Nanobody variants against ribosomal protein uL23

A single aspartate in a loop of the bacterial large ribosomal subunit protein uL23 is cradled by the backbone of the starting nanobody's CDR2, one of its binding loops. Nearby, CDR3 covers a largely hydrophobic patch, and the framework meets the target's N-terminus. All structures and binding outcomes here are computed predictions, not measurements.

Target sequence: MKDPRTIILKPVISEKAMMLKEKNNQVTFWVAPDANKIEIKKAVETLFDVKVEKVQTIRVKGKPKRMGRFEGRRPLRKKAIVRLAPGHNIEIFEAV

Starting nanobody: QVQLQESGGGLVQPGGSLRLSCAASGFTFSKYTMSWVRQAPGEGREWVSDIGGITGSTQYADSVKGRFTIARDNVKNTLYLLMDSLKSDDTAVYYCARLSKKITADFDRIDHWGQGTQVTVSS

In silico complex, binder last:
């Protein structure tokens, strides 16, 4: 497989992501846009030493940008919502 | 303090085999995912393989899958890489690495590196 560190980029830290983690044991990551659910599951399992039950992916359009009279968009991004098996957890720490 | 010490590198002919070892100390080895990463001359570091501490899950880079085997001995606190069917492209310094358990917005997944052991595959 590709390097798991190139698949799982960074955690999503938001009010919604924290609610999903608390209520459903679901952790949210920004992932490589070309990563599929199987790759994401394998990467999370080895990087964080956990078992994954389910992966959901969400494609996120880049924000519109303006360069003078031109319009465009930033590149597509992908989130993954990863549900962990019972008894497994990933601790997310905010920077201090 | 965390220490990682690799050994078992050397000179080998194509098609040959080597076993690398990494002695770990200063932490609870069985709780950490461990990794092998290699760096060929003039190139960046390339991930080779991971093994989970608790789950024992393994993953391999496509370039080594089917030829290399990662293993660990949690009693001896030792990580292994069994390398078979070696090719000249496998020539590199091989590093033992420990993955961090601290996940932040700005996280570095590897928090400790060994000094490396040289593997040279030459005809």
């Amino acid at each position: 497989m590709k390097d798991p560190r190139t698949i799982i980029l960074k955690p999503v830290i938001s009010e919604k992501a924290m609610m999903l983690k608390e209520k459903n044991n679901q952790v949210t990551f920004w992932v490589a846009p070309d990563a599929n659910k199987i790759e994401i599951k394998k990467a999370v399992e080895t990087l964080f030493d956990v078992k994954v039950e389910k992966v959901q992916t969400i494609r996120v359009k880049g924000k519109p940008k303006r360069m003078g009279r031109f319009e465009g968009r930033r590149p597509l991004r992908k989130k993954a919502i990863v549900r962990l098996a019972p008894g497994h957890n990933i601790e997310i720490f905010e920077a201090v | 303090q965390v220490q990682l010490q690799e050994s078992g590198g050397g000179l080998v002919q194509p098609g040959g085999s080597l076993r690398l070892s990494c002695a770990a100390s200063g932490f609870t080895f069985s709780k950490y995912t461990m990794s092998w990463v290699r760096q060929a001359p003039g190139e960046g570091r390339e991930w080779v393989s991971d093994i989970g501490g608790i789950t024992g899950s393994t993953q391999y880079a496509d370039s080594v899958k089917g030829r290399f085997t990662i293993a660990r001995d949690n009693v001896k606190n030792t990580l292994y890489l069994l390398m078979d069917s070696l090719k000249s492209d496998d020539t590199a310094v091989y590093y033992c690495a420990r993955l961090s358990k601290k996940i932040t917005a700005d996280f570095d997944r590897i928090d400790h590196w060994g000094q490396g052991t040289q593997v040279t595959v030459s005809s």

Numbering is sequential along each chain and follows no antibody scheme. Substitutions are always in the binder, and target residues are marked as such. Each design is compared with the working design, the best one so far.

1. Q: Leu99 in CDR3 rests against target Leu47. What does Leu99Glu do to affinity? A: It greatly reduces predicted affinity, and no reliable pose emerges. A charge probably sits poorly against this nonpolar helix residue. Leu99 stays.

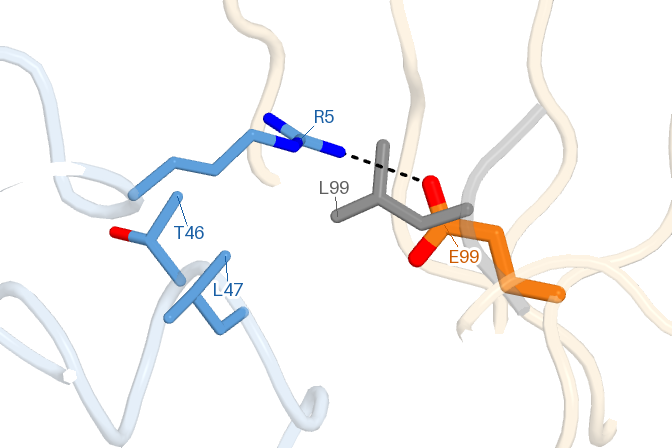
Leu99Glu is shown with the old side chain in gray, the new one in orange, and target Arg5, Thr46 and Leu47 in blue. These views use one predicted model apiece and draw its polar contacts as dashes; the description keeps to bonds found in a majority of the models.

2. Q: Ser35 in CDR1 and Ile110 in CDR3 graze target Arg5, while Gln59 in CDR2 lies against target Met1, Lys42 and Thr46. If we swap in Ser35Asp/Gln59Arg/Ile110Glu, does the binder hold on any differently? A: Yes, it is predicted to lose much of its hold, with no convincing placement. The new charges may be costly to bury, but no single one can be blamed. None is kept.

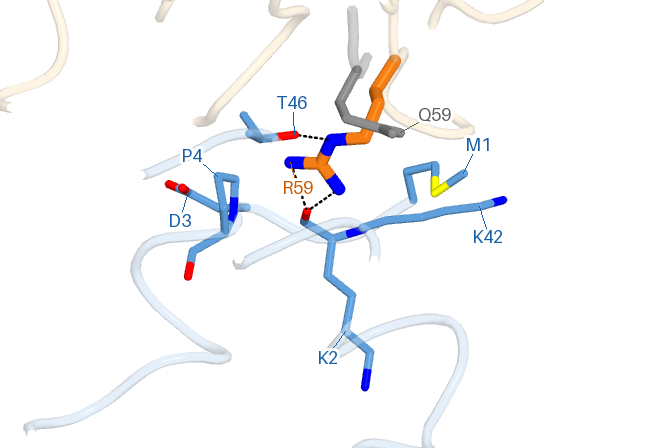
Gln59Arg is shown with target Met1, Lys2, Asp3, Pro4, Lys42 and Thr46.

3. Q: The backbone of Gly53 in CDR2 hydrogen-bonds to the cradled aspartate, target Asp49. Does Gly53Arg bind more tightly than the working design? A: No, far less tightly in the prediction, which settles on no clear complex. Although arginine could complement the acid, the loop probably needs glycine's flexibility or small size. Gly53 remains.

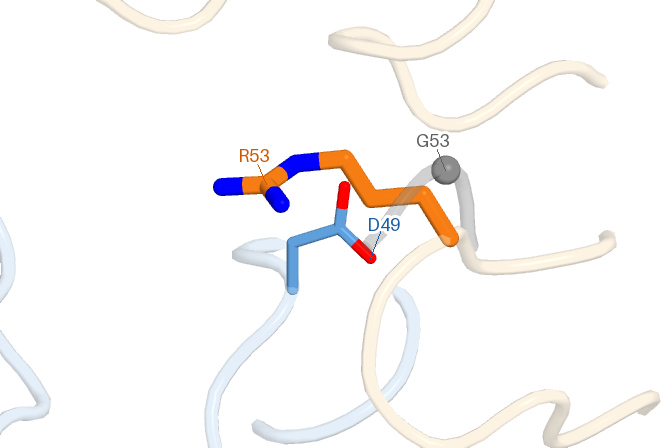
Gly53Arg is shown with target Asp49.

4. Q: Thr33 in CDR1 hydrogen-bonds to the backbone of target Thr46. Which binds more strongly, Thr33Lys or the working design? A: The working design is predicted to be stronger, and it stands. Lysine bonds to the backbone of target Thr46 and Leu47, but the pose shifts. Despite new CDR2 and CDR3 contacts, framework Trp47 leaves target Lys2, Asp3 and Pro4. The longer side chain may push the binder off its seat.

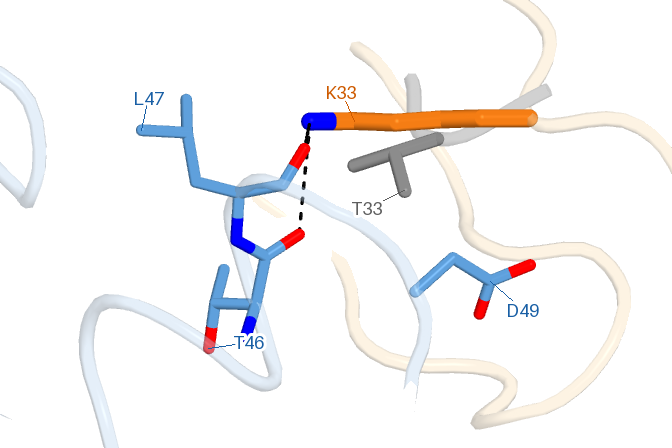
Thr33Lys is shown with target Thr46, Leu47 and Asp49.

5. Q: Asp50 in CDR2 forms a salt bridge with target Arg5, which Ile110 skims, and Phe107 in CDR3 covers target Leu9, Lys10 and Pro11. What is the effect of Asp50Glu/Phe107His/Ile110Thr on binding? A: Strongly negative, as computed, with no dependable pose. A longer acid could misalign the salt bridge, and a more polar CDR3 could pack less well, but these effects cannot be separated. The set is dropped.

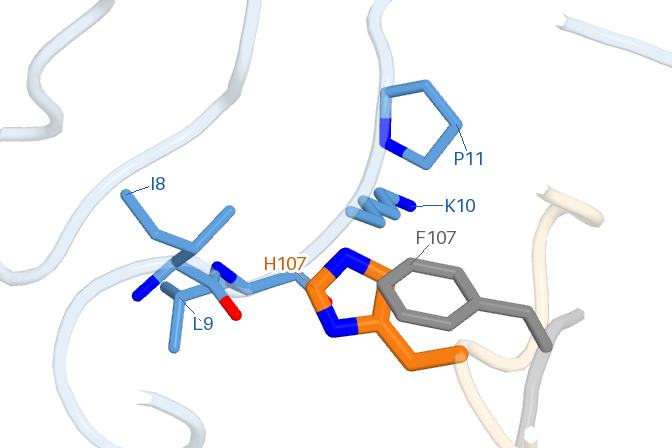
Phe107His is shown with target Ile8, Leu9, Lys10 and Pro11.

6. Q: Ser35 has only marginal contact with target Arg5. What does Ser35Ile do to affinity? A: It sharply lowers expected affinity, and the binder cannot be placed with confidence. There may be no room for a bulky nonpolar group beside the arginine. Serine stays.

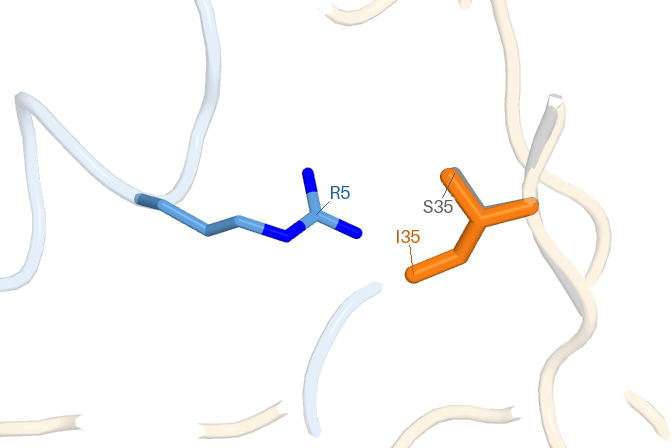
Ser35Ile is laid onto the earlier design's pose, with target Arg5 drawn.

7. Q: Gln59 touches target Met1, Lys42 and Thr46. If we swap in Gln59Trp, does the hold change? A: Yes, the modelled hold weakens, so glutamine is retained. Tryptophan meets the same residues, and Ile54 adds packing against target Asp49. The contacts do not explain the loss.

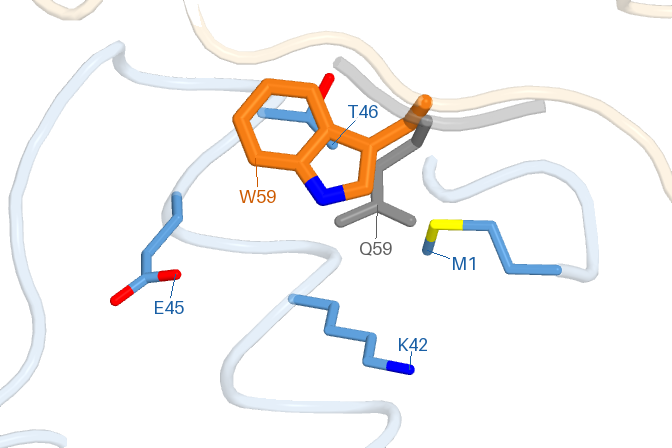
Gln59Trp is shown with target Met1, Lys42, Glu45 and Thr46.

8. Q: Gln59Tyr replaces the same glutamine beside target Met1, Lys42 and Thr46. Does it bind more tightly than the working design? A: No, it is predicted to bind less tightly and is set aside. Its partners are again unchanged. Perhaps a flexible amide suits this partly polar surface better than a rigid ring.

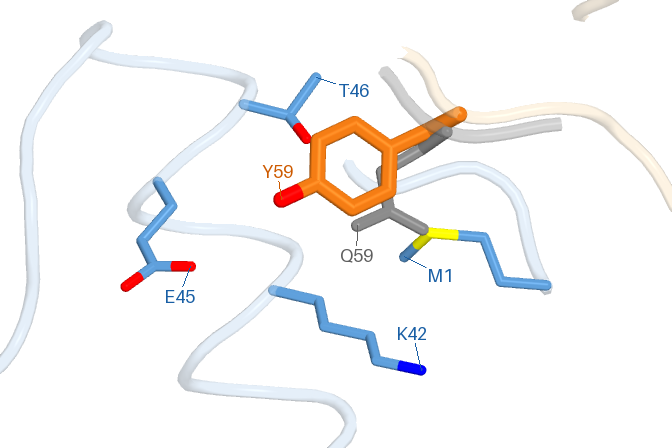
Gln59Tyr is shown with target Met1, Lys42, Glu45 and Thr46.

9. Q: Thr33 bonds to the backbone of target Thr46, and the backbone of Ile54 in CDR2 bonds to target Asp49. Arg109 in CDR3 lies against target Arg5 and Phe48 and bonds to the backbone of target Leu47. Which binds more strongly, Thr33Val/Ile54Asn/Arg109Leu or the working design? A: The variant is predicted to be stronger and becomes the working design. Val33 packs against target Asp49, Asn54 keeps the backbone bond, and Leu109 meets target Leu47 and Phe48. Ile103 gains a backbone bond to target Glu91 and Phe107 reaches target Phe29, while some packing elsewhere is lost. Removing a positive charge beside target Arg5 plausibly helps, though no substitution can take the credit alone.

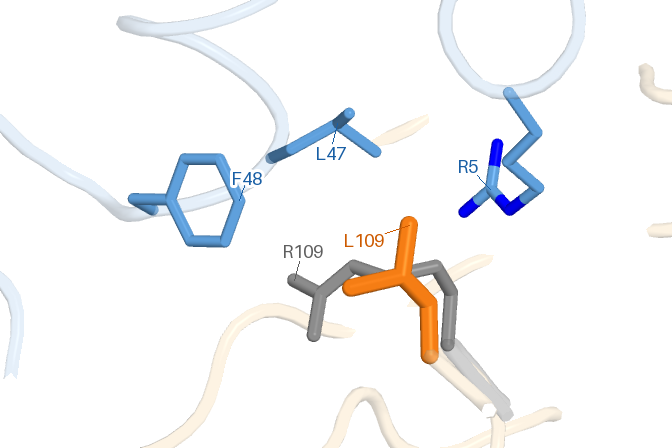
Arg109Leu is shown with target Arg5, Leu47 and Phe48.

10. Q: Ala105 in CDR3 just brushes target Ile13. What is the effect of Ala105Pro on predicted binding? A: Neutral. Proline skims target Ile13, Phe93 and Glu94, and Ile103 picks up target Phe29. The position seems too peripheral for this change to matter, and alanine stays.

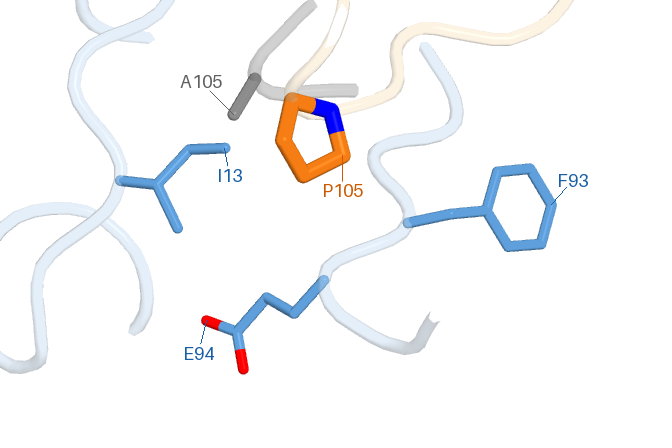
Ala105Pro is shown with target Ile13, Phe93 and Glu94.

11. Q: Ser35 lies at the edge of contact with target Arg5. What does Ser35Ala do to affinity? A: It cuts predicted affinity severely, leaving no trustworthy pose. Since both alanine and isoleucine fare badly, crowding cannot be the whole explanation. The serine hydroxyl may support the binder's local structure, although the target contacts do not show this. Ser35 is kept.

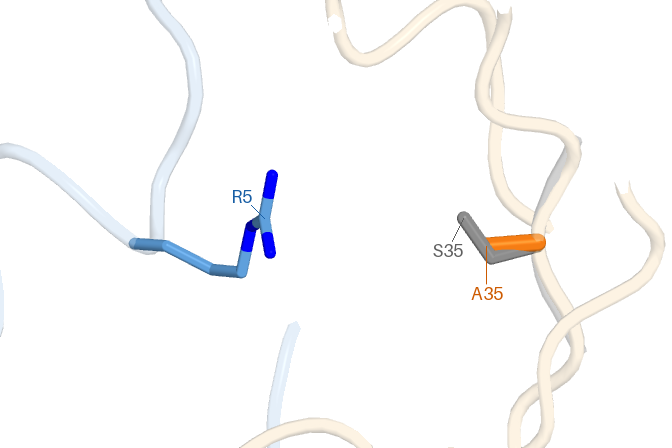
Ser35Ala is shown with target Arg5.

12. Q: Val33 sits against target Asp49. If we swap in Val33Leu, does the binder hold on any differently? A: Yes, its computed hold is far weaker, with no well-defined complex. Together with the lysine result, this suggests a space suited to short, beta-branched side chains. Valine remains.

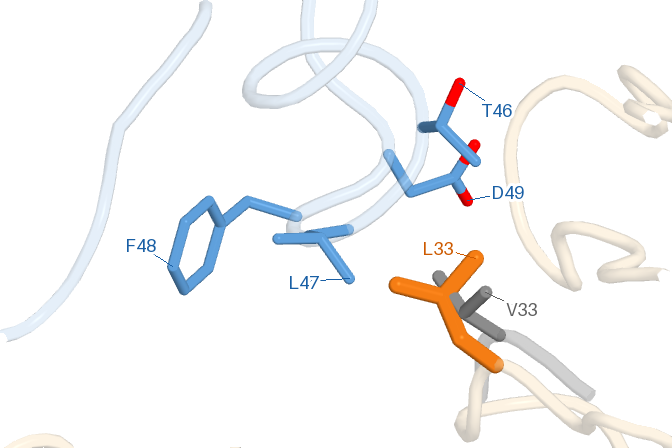
Val33Leu is shown with target Thr46, Leu47, Phe48 and Asp49.

13. Q: Gly56 in CDR2 scarcely reaches target Asp49. Does Gly56Ala bind more tightly than the working design? A: No, about as tightly in the prediction. Alanine is just as marginal a contact, though Leu99 now meets target Arg5 and Ile103 meets target Phe29. The methyl group apparently has little to press against, and it is not carried forward.

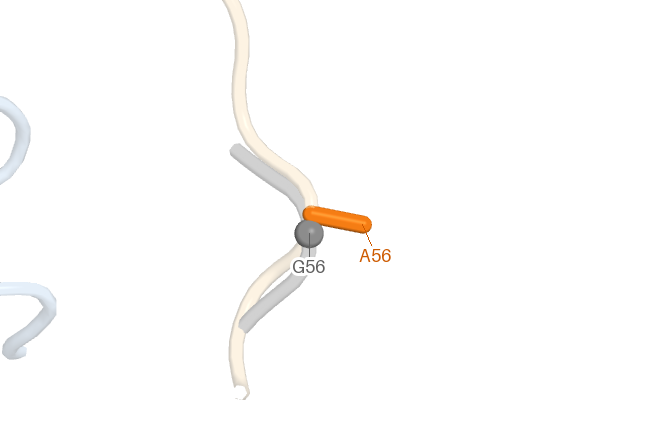
Gly56Ala is shown with no target residue close enough to be drawn.

14. Q: Gly52 in CDR2 makes only glancing contact with target Asp49. Which binds more strongly, Gly52Ala or the working design? A: The variant appears stronger in the prediction and becomes the working design. Ala52 packs against target Asp49, Thr55 regains target Val50, and Ser57 hydrogen-bonds to target Thr46. Asp50 loses its packing with target Thr46, and Ile103 its bond to target Glu91. The methyl group probably fills a small gap and steadies the loop.

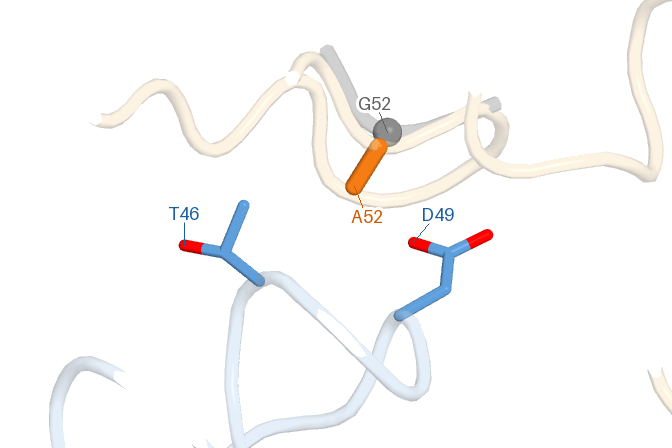
Gly52Ala is shown with target Thr46 and Asp49.

15. Q: Gln59 lies among target Met1, Lys42 and Thr46. What is the effect of Gln59Phe on binding? A: Strongly negative, as modelled. Phenylalanine keeps target Met1 and Thr46, but Thr55 no longer packs against target Asp49 and Val50, and Ser57 loses its bond to target Thr46. The ring seems to disturb the rest of CDR2, so glutamine stays.

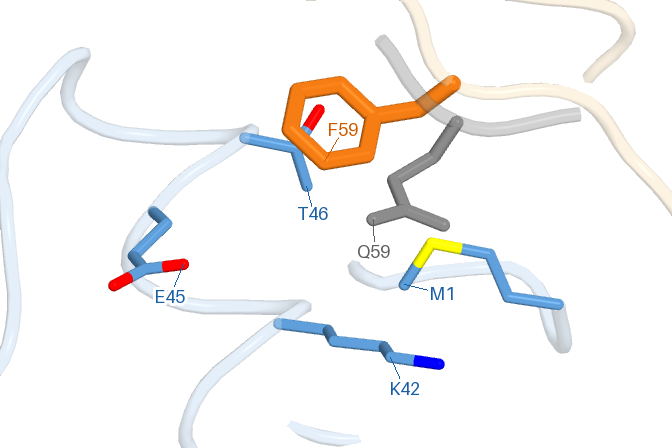
Gln59Phe is shown with target Met1, Lys42, Glu45 and Thr46.

16. Q: Leu99 contacts target Leu47. What does Leu99Tyr do to affinity? A: It reduces predicted affinity. Tyrosine reaches target Arg5 as well as Leu47, and Asp50 regains target Thr46, so lost contacts are not the explanation. Given the glutamate result, a moderately sized nonpolar side chain may fit best. Leucine is retained.

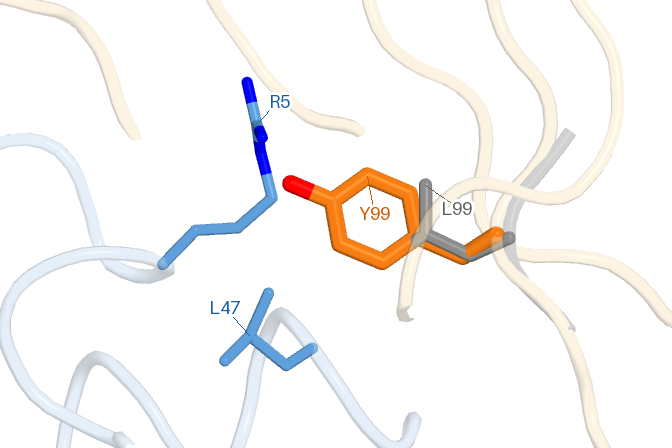
Leu99Tyr is shown with target Arg5 and Leu47.

17. Q: In CDR2, Ala52 rests on target Asp49, Thr58 grazes target Thr46, and Gln59 meets target Met1, Lys42 and Thr46. If we swap in Ala52Gly/Thr58Ile/Gln59Phe, does the hold change? A: Yes, it is predicted to loosen, and the set is discarded. Gly52 hardly reaches target Asp49, Ile58 has no stable partner, Phe59 moves to target Asp3 and Pro4, and Ser57 loses its bond to target Thr46. Ile103 recovers its bond to target Glu91. Gly52 and Phe59 are each disfavored separately, so both may contribute, while the role of Ile58 is unresolved.

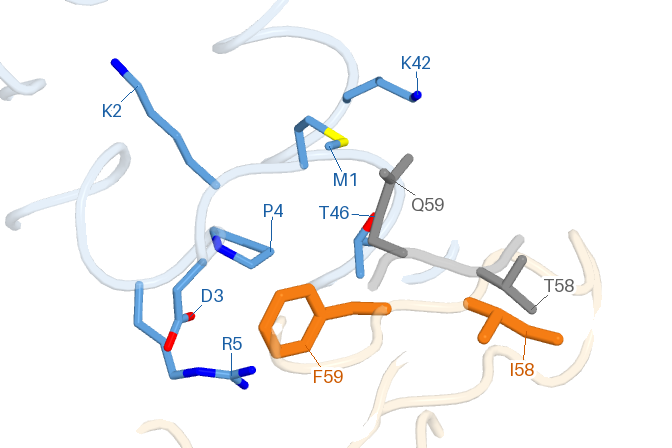
Thr58Ile/Gln59Phe is shown with target Met1, Lys2, Asp3, Pro4, Arg5, Lys42 and Thr46.

18. Q: Ser57 in CDR2 both touches and hydrogen-bonds to target Thr46. Does Ser57Pro bind more tightly than the working design? A: No, it is expected to bind far less tightly. Proline only brushes target Thr46, and Thr55 loses its packing against target Asp49 and Val50, although Ile103 bonds to target Glu91 again. Proline cannot donate a hydrogen bond and probably distorts the loop as well. Serine stays.

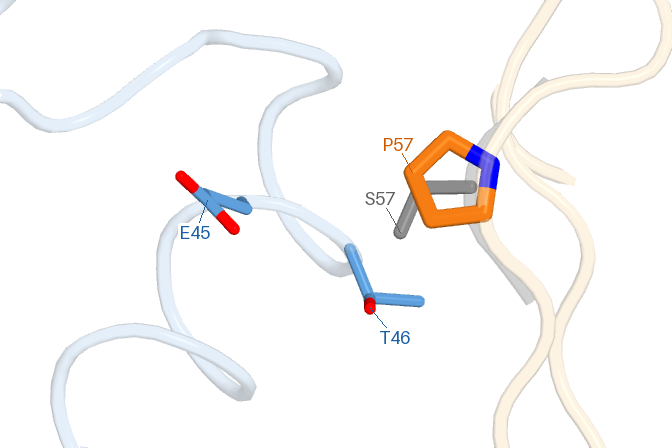
Ser57Pro is shown with target Glu45 and Thr46.

19. Q: Leu109 lies on target Leu47 and Phe48. Which binds more strongly, Leu109Tyr or the working design? A: The variant is predicted to be stronger and is adopted. Tyrosine keeps both partners, adds packing against target Arg5, and hydrogen-bonds to the backbone of target Ile8. Val33 gives up target Asp49, and Phe107 gives up target Ile8 and Leu9. An uncharged ring with a polar tip likely combines leucine's hydrophobic fit with some of the original arginine's reach.

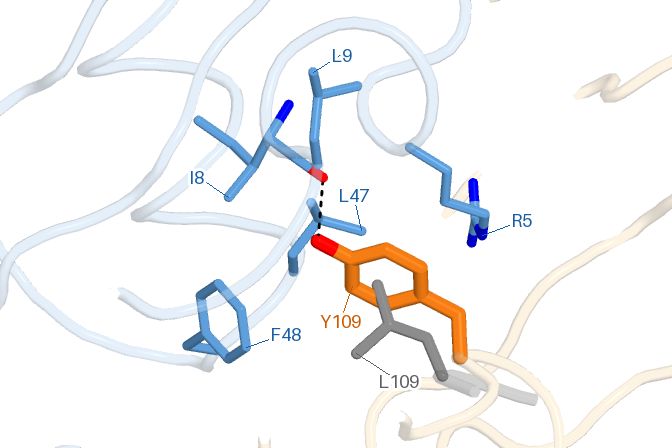
Leu109Tyr is shown with target Arg5, Ile8, Leu9, Leu47 and Phe48.

The best design of the series carries Thr33Val/Gly52Ala/Ile54Asn/Arg109Tyr relative to the start. It ranks far above the start in predicted binding, and its interface is modelled with confidence.

Final nanobody: QVQLQESGGGLVQPGGSLRLSCAASGFTFSKYVMSWVRQAPGEGREWVSDIAGNTGSTQYADSVKGRFTIARDNVKNTLYLLMDSLKSDDTAVYYCARLSKKITADFDYIDHWGQGTQVTVSS

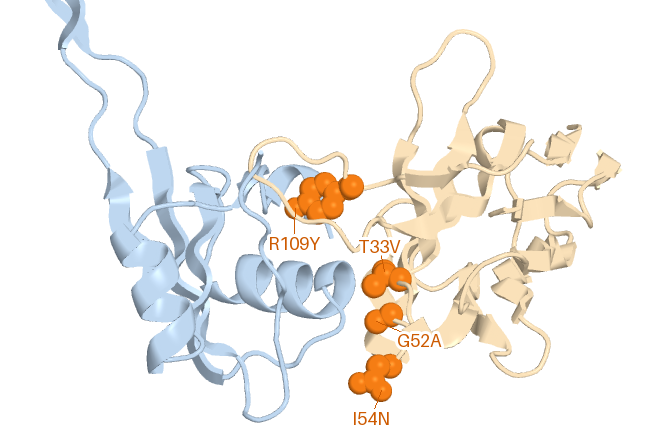
The whole final complex is shown with the target in pale blue, the binder in pale orange, and the side chains that differ from the start as orange spheres.

Around target Asp49, the predictions favor a close-fitting CDR2, with backbone hydrogen bonds from Gly53, Asn54 and Thr55, a side-chain bond from Thr55, and a small filler in Ala52. Ser57 adds a bond to target Thr46, and Asp50 pairs with target Arg5. Framework Trp47, Tyr60 and Asp62 hold the target's N-terminus, alongside a flexible, polar Gln59.

In CDR3, they favor nonpolar side chains over the hydrophobic patch: Leu99 on target Leu47, Phe107 on target Pro11, and Ile103 on target Pro11, Phe48 and Ile92, with a backbone bond to target Phe93. Position 109 does best with tyrosine, which both packs and hydrogen-bonds.

The predictions also favor keeping Ser35 and a short, beta-branched residue at 33, however little these touch the target. They argue against longer side chains at 33, arginine at 53, proline at 57, aromatic rings at 59, and an acid or a bulky ring at 99.